How does a binder grip a helical surface where greasy leucine and isoleucine side chains lie beside charged aspartates and arginines? It has to cover the hydrophobic patches without stranding polar groups that were well served by water. Here the surface belongs to a putative stabilisation protein from the Rhizobium/Agrobacterium group, and the binder is a nanobody.

Target sequence: MKLRYTTRALREIDEAISYIGNHSPQGADNVAVRIREALTFLREQPFAGSVTSRKNTRRFFLKPYPYTVYYRVGAGEIIIQRFRHTSRKS

Starting nanobody: EVQLVESGGRLVRTGGSLRLSCAASGSISNIGHFGWFRQAPGKEREVVALIFLRLLLNWHADFVKGRFTISRDNAKNTVYLQMNSLKPEDTAVYYCAARTYGGEPRYWGQGTQVTVSS

A model of the two together, with the target as the first chain:
């Protein structure tokens, strides 16, 4: 499967790495590794993420980090659409 | 502080090729990504390509996909834009940019002129 990104997803990933890196430079490297591993996994297992209310949109939780990858599965490709902090529930 | 110096812009014919270079110096350890941007006369500056250092990933705008390739030489702290199959609409000033984590680009080079003739 081909892996593609929206500009919004790339900015959100970069912001998340920056946020963690402000607390720990090693943390930035660690989360970048985890993100790359998750994206490689999704390319190989495109349906591993949970379905969402939006048609053809899935989410994958980036454990142990509080982030969620939102992506769409298309013809021969995965499009990473968003990378958001996992919402807190009250 | 980061300093960026572009080079390689010149006049080329339609269908030609050109390689732009961007030498980065200064405090470059905090850079999250580099980018190439362009601005044609009377138009807004637009992103052409990005290279994300920690993600080990390159991104290209759809209007240049298959024709332009961003790359980096870590040993020289230099970012490149290989431009193939050039068209007159690629005529612009090309800017190298670098961003520390998140947000808009924070450091800009002075730009290098690329002119593609018919």
């Amino acid at each position: 499967m081909k892996l593609r990104y929206t500009t919004r997803a790339l900015r959100e990933i970069d912001e998340a790495i920056s946020y963690i890196g402000n607390h720990s430079p090693q943390g930035a490297d660690n989360v970048a590794v985890r993100i790359r591993e998750a994206l490689t996994f999704l390319r190989e297992q495109p349906f591993a993420g949970s379905v969402t209310s939006r048609k053809n949109t899935r989410r994958f939780f980036l454990k142990p980090y509080p982030y969620t990858v939102y992506y769409r599965v298309g013809a021969g490709e995965i499009i990473i659409q968003r990378f958001r902090h996992t919402s807190r529930k009250s | 502080e980061v300093q960026l110096v572009e080079s390689g812009g010149r006049l080329v014919r339609t269908g030609g090729s050109l390689r732009l270079s961007c030498a980065a110096s200064g405090s470059i350890s905090n850079i999250g990504h580099f980018g190439w941007f362009r601005q044609a006369p009377g138009k807004e500056r637009e992103v052409v390509a990005l290279i994300f250092l920690r993600l080990l990933l390159n991104w290209h705008a759809d209007f240049v996909k298959g024709r332009f390739t961003i790359s980096r030489d870590n040993a020289k702290n230099t970012v490149y834009l290989q431009m193939n199959s050039l068209k007159p609409e690629d005529t612009a000033v090309y800017y190298c940019a670098a961003r520390t984590y998140g947000g808009e680009p924070r450091y800009w080079g002075q730009g290098t002129q690329v002119t593609v003739s018919s």

Nothing here was measured: the structures are predictions, and every statement about binding is inferred from them. Residues are numbered sequentially along each chain, not by an antibody scheme. Each variant is made from and compared with the best design so far, called the template.

What does Y101→H do in the binder's CDR3 loop? Predicted affinity stays about level, and the template stands. Tyrosine rests against target I17 and S18, whereas histidine only grazes S18 and N22, which suggests that the tyrosine's packing contributes little.

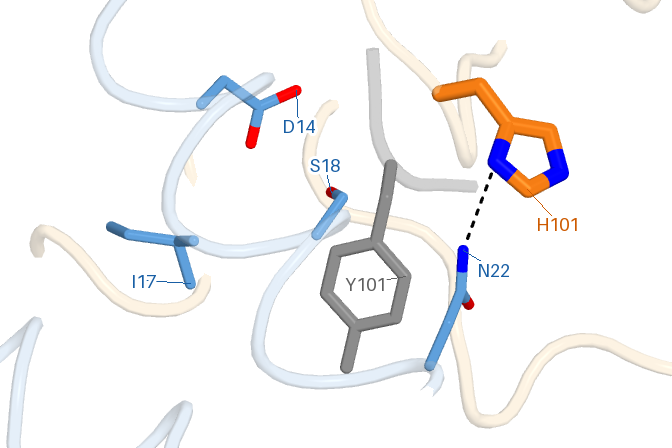
Y101→H near target I17, S18 and N22, with the old side chain gray, the new one orange and target residues blue. Throughout, dashed lines are the polar contacts of just the one model drawn; the text goes by what most predictions agree on, which may be fewer bonds.

How does Y101→L/E104→T fare? Predicted affinity rises, and this variant becomes the template. Leucine trades the tyrosine's contacts for target G21 and A28, small residues that plausibly leave room for a branched hydrophobic group. Binder position 104 has no lasting contact before or after, although this pair alone cannot assign the credit.

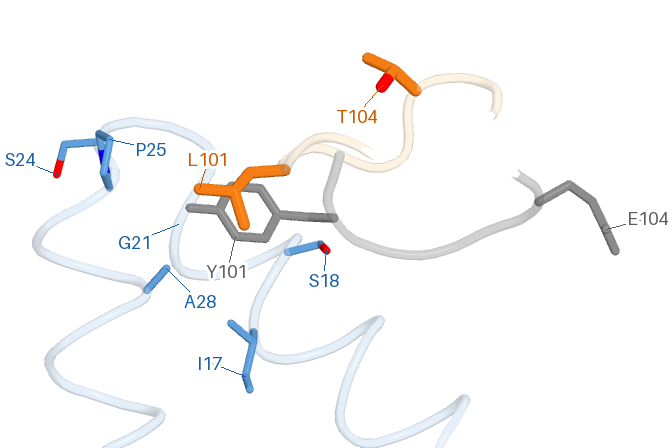
Y101→L/E104→T, with the old binder laid onto the new pose, near target I17, S18, G21 and A28.

What follows from F52→L in CDR2? Predicted affinity hardly moves, so the template keeps F52. The smaller leucine loosens contact with target L10 and D14, while binder R99 gains a salt bridge to D14. The two effects may cancel.

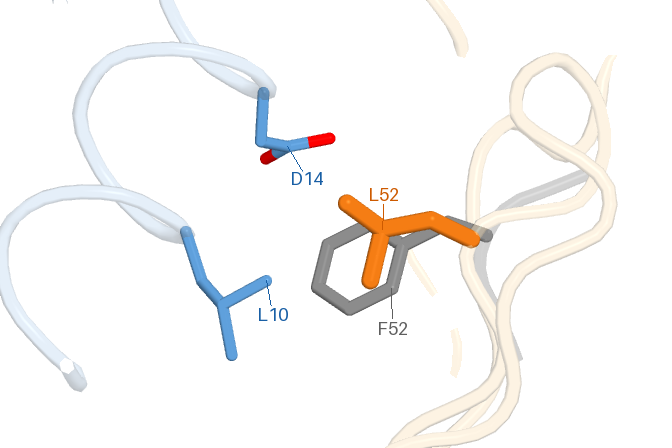
F52→L beside target L10 and D14.

Does G32→L in CDR1 make a difference? The complex is predicted to be about as stable as before, and the swap is set aside. Leucine reaches target I17 and S18, where glycine has no regular partner, so added contact need not bring a benefit.

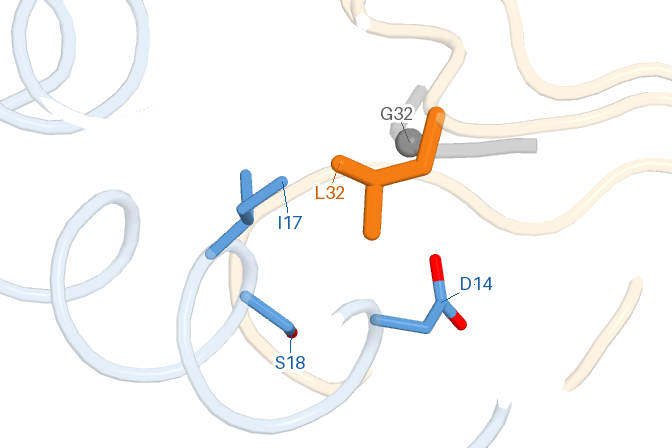
G32→L near target D14, I17 and S18.

What about R99→V in CDR3? It is predicted to destabilize the complex, and arginine stays. Neither residue consistently touches the target here. Elsewhere, binder L101 loses target A28, while binder W59 gains a hydrogen bond to the backbone of target Y5. The cost may be indirect, perhaps through the shape of the loop.

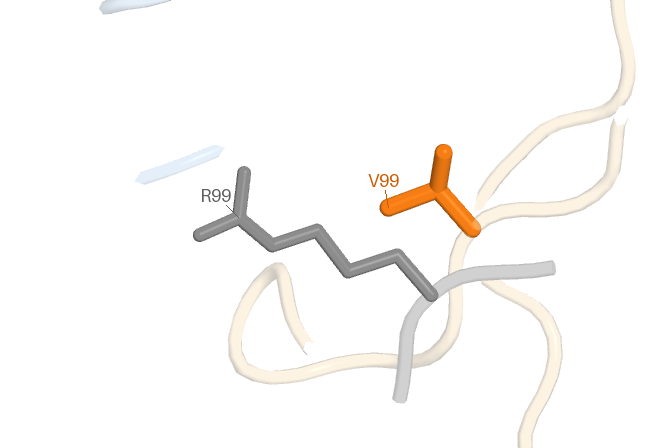
R99→V, with no target residue close enough to be drawn.

How does the complex respond to R54→Y/L55→Y in CDR2? Predicted affinity falls sharply, and the variant is dropped. In the template, R54 lies against target A28 and A32, forms a salt bridge with D29 and hydrogen-bonds through its backbone to R36. Binder L55 nestles among target I13, I17 and I35. The variant cannot be placed reliably, so lost charge and excess bulk are only possible explanations.

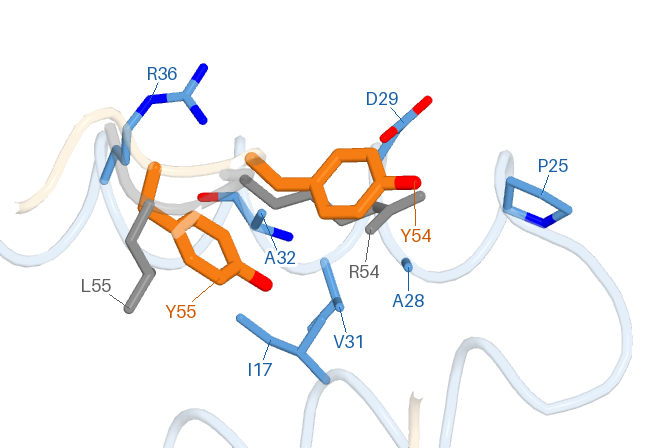
R54→Y/L55→Y laid onto the earlier design's pose, near target I17, A28, D29, A32 and R36.

What is the effect of H33→S in CDR1? This swap is predicted to stabilize the complex and is carried forward. Serine keeps the hydrogen bond that histidine makes to target D14, and binder R99 now forms a salt bridge with the same aspartate. The smaller side chain probably gives arginine room to approach.

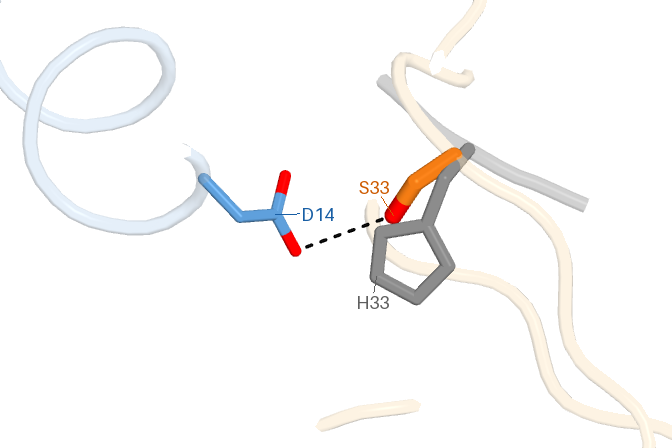
H33→S beside target D14.

Where does R54→L/G103→S lead? Predicted affinity decreases, leaving the template unchanged. Leucine preserves the contacts with target A28, A32 and R36 but cannot pair with the charge of D29. At binder position 103, a backbone hydrogen bond to target S18 gives way to a glancing touch. Either polar loss could be responsible.

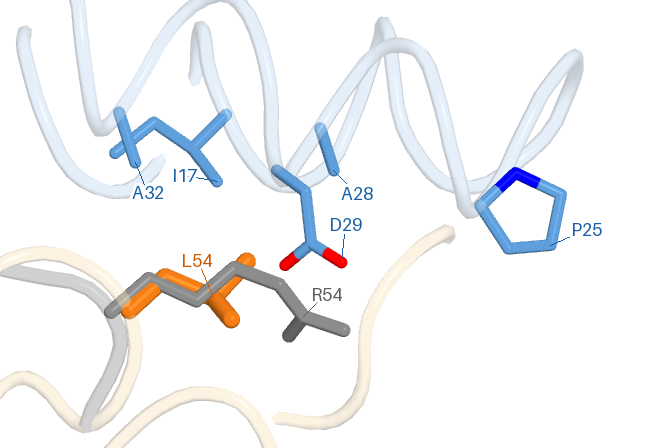
R54→L near target A28, D29 and A32.

Does R106→Y in CDR3 matter? Predicted affinity is essentially unchanged, and R106 remains. Neither side chain holds a contact with the target, which fits a position at the margin of the interface.

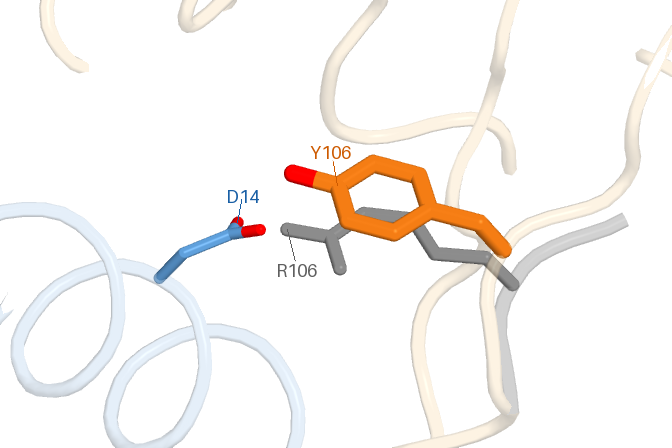
R106→Y with target D14.

What happens with G102→H in the same loop? Predicted affinity falls, so glycine is retained. The backbone of G102 hydrogen-bonds to target S18, whereas histidine merely brushes S18, G21 and N22. Binder G103 also loses its bond to S18. New contacts, from binder R54 to target D29 and between the backbones of binder L101 and target N22, evidently do not compensate. Having no side chain may let glycine draw the loop close to the helix.

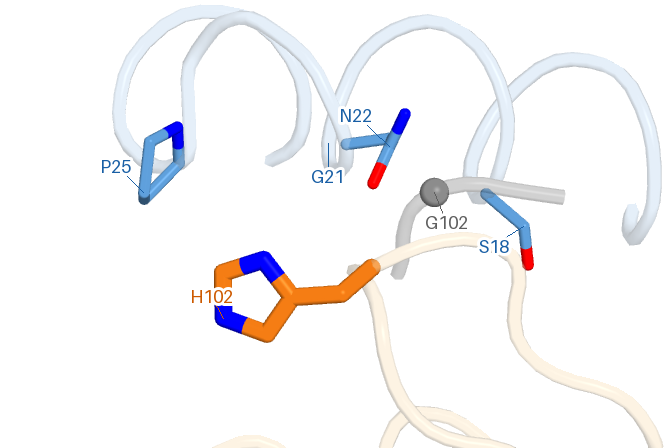
G102→H near target S18, G21 and N22.

How does R54→K/R106→L compare? The pair is predicted to destabilize the complex and is not kept. Lysine maintains the salt bridge with target D29 but loses contact with A32, and binder G102 gives up a hydrogen bond to target S18. Binder position 106 still has no steady partner. Charge alone may be insufficient at position 54, though the second swap prevents a firm conclusion.

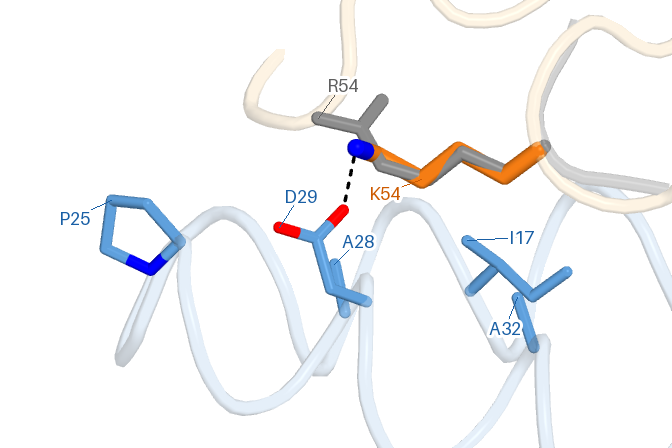
R54→K near target A28, D29 and A32.

What does F52→L do on the present template? Predicted affinity increases greatly, and the swap is adopted. Where phenylalanine lies against target L10 and D14, leucine settles against I13 and D14. Binder L50 takes up contact with L10, and binder W59 gains a hydrogen bond to the backbone of target Y5. The only sequence difference from the earlier, neutral attempt is H33→S, so the value of this swap depends on its background. Two smaller residues near D14 may let the binder seat more closely.

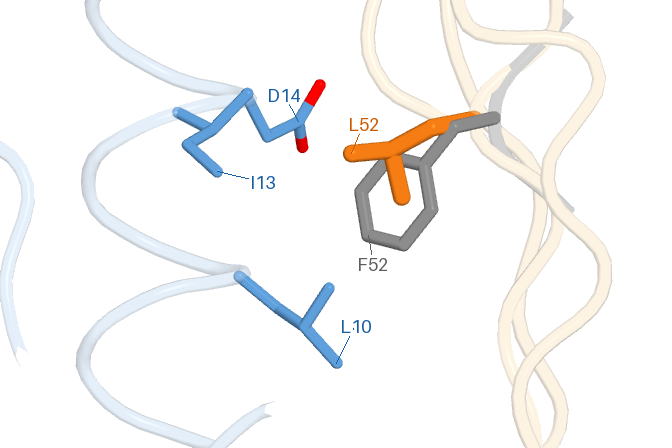
F52→L beside target L10, I13 and D14.

What comes of R54→Y by itself? Predicted affinity falls steeply, and the template holds. Tyrosine finds many partners, touching target I13, D14, I17 and A32 and hydrogen-bonding to D14, but the D29 salt bridge disappears. Binder L52 loses target I13 and D14, and binder L55 loses I17. The ring appears to compete with its neighbors for surface they already cover.

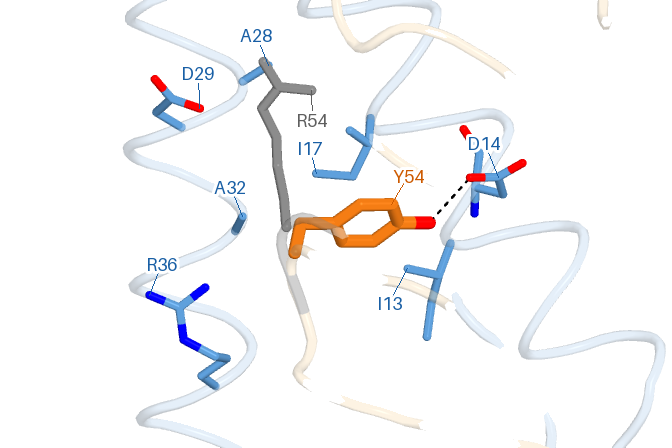
R54→Y among target I13, D14, I17, D29 and A32.

And L52→F/L55→M? Together they are predicted to destabilize the complex severely, so both leucines stay. Phenylalanine moves back from target I13 to L10, while binder L50 loses L10 and binder W59 loses its hold on target Y5. Methionine keeps target I13, I17 and I35 but exchanges A32 for R36. Undoing the earlier gain at position 52 could explain much of this, but methionine's share is unknown.

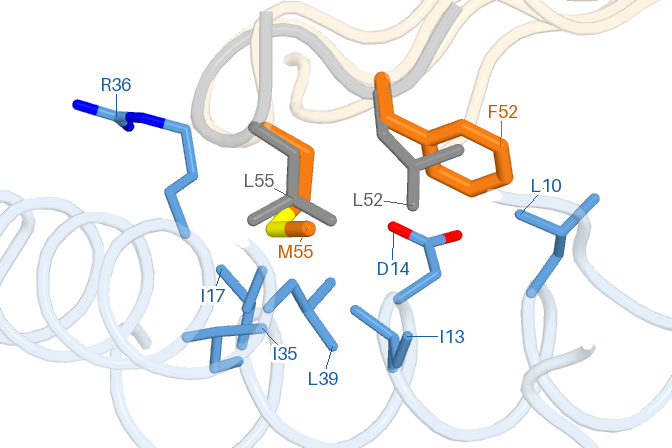
L52→F/L55→M near target L10, I13, D14, I17, I35 and R36.

What if L101→Y restores the starting residue? Predicted affinity decreases, and leucine is kept. Both residues contact target G21 and A28, but tyrosine meets S18 and N22 in place of P25. This single swap supports a preference for leucine, perhaps because it better fits the nonpolar patch beside the proline.

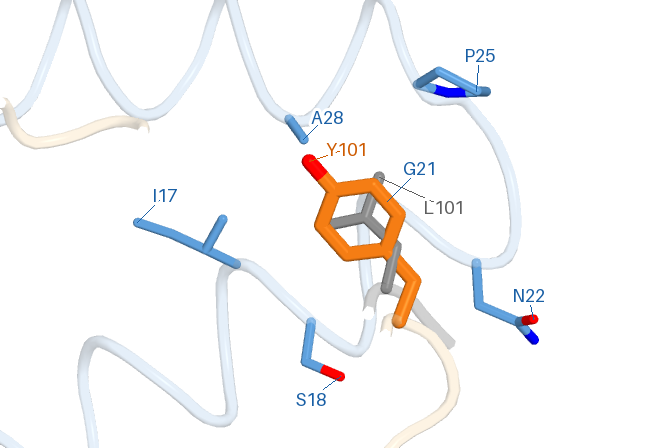
L101→Y near target S18, G21, N22, P25 and A28.

How does L55→W turn out? A large fall in predicted affinity rules it out of the template. Leucine fits among target I13, I17, A32 and I35, while the tryptophan variant has no dependable bound arrangement. Both are hydrophobic, so size and shape are the likely problem.

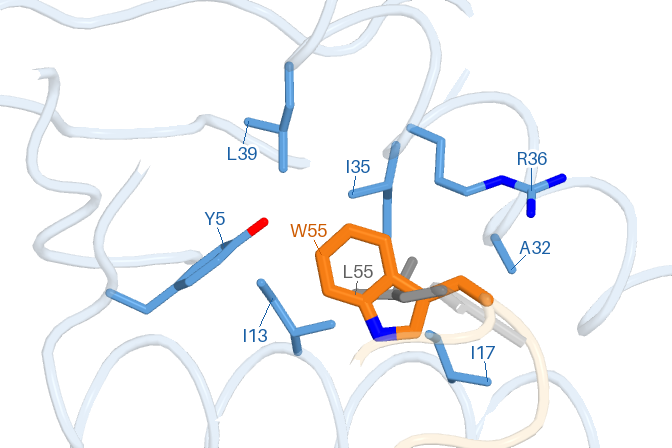
L55→W near target I13, I17, A32 and I35.

What results from R54→F/R99→W? Predicted affinity decreases drastically, and both arginines remain. The swaps remove the binder's salt-bridge partners for target D29 and D14, respectively. That is a plausible cause, but the variant's placement is too uncertain to read contacts from, and the two effects cannot be separated.

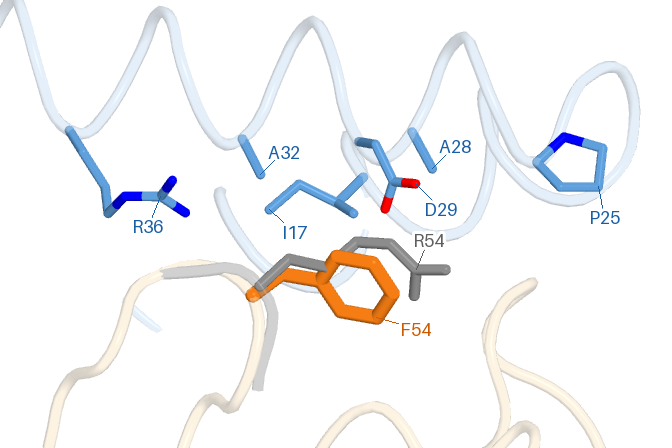
R54→F near target A28, D29, A32 and R36.

The best design overall carries H33→S/F52→L/Y101→L/E104→T. Its interface is modelled with confidence, and its predicted affinity is far above that of the start.

Final nanobody: EVQLVESGGRLVRTGGSLRLSCAASGSISNIGSFGWFRQAPGKEREVVALILLRLLLNWHADFVKGRFTISRDNAKNTVYLQMNSLKPEDTAVYYCAARTLGGTPRYWGQGTQVTVSS

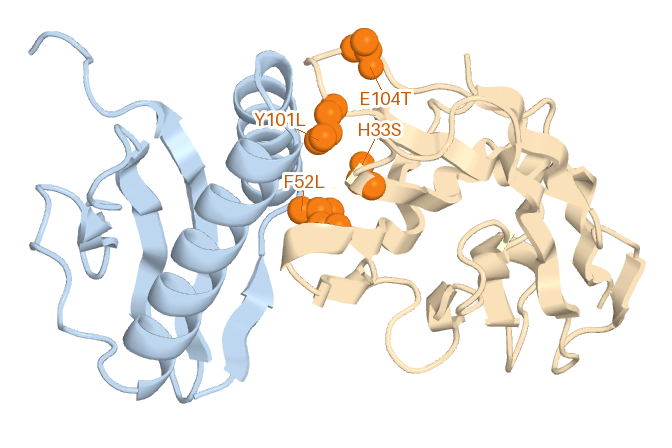
The whole final complex, with the target pale blue, the binder pale orange and side chains that differ from the start as orange spheres.

Against this target, the predictions favor compact aliphatic side chains on the hydrophobic patches: binder L52 against target I13, L55 among I13, I17, A32 and I35, and L101 over G21, P25 and A28. Binder L50, L57 and W59 extend the interface toward target L10 and Y5, and binder D62 pairs with target R4, though none of these is varied.

The predictions also favor a suitable partner for the nearby polar groups. Target D14 takes a small hydrogen-bonding residue at binder position 33 together with R99. Target D29 pairs with binder R54, whose long side chain also covers A28 and A32. Target S18 is held by the CDR3 backbone, with glycine at 102 and probably 103. They disfavor aromatic bulk at binder positions 54 and 55, tyrosine at 101, phenylalanine at 52 once S33 is present, and the loss of either R54 or R99.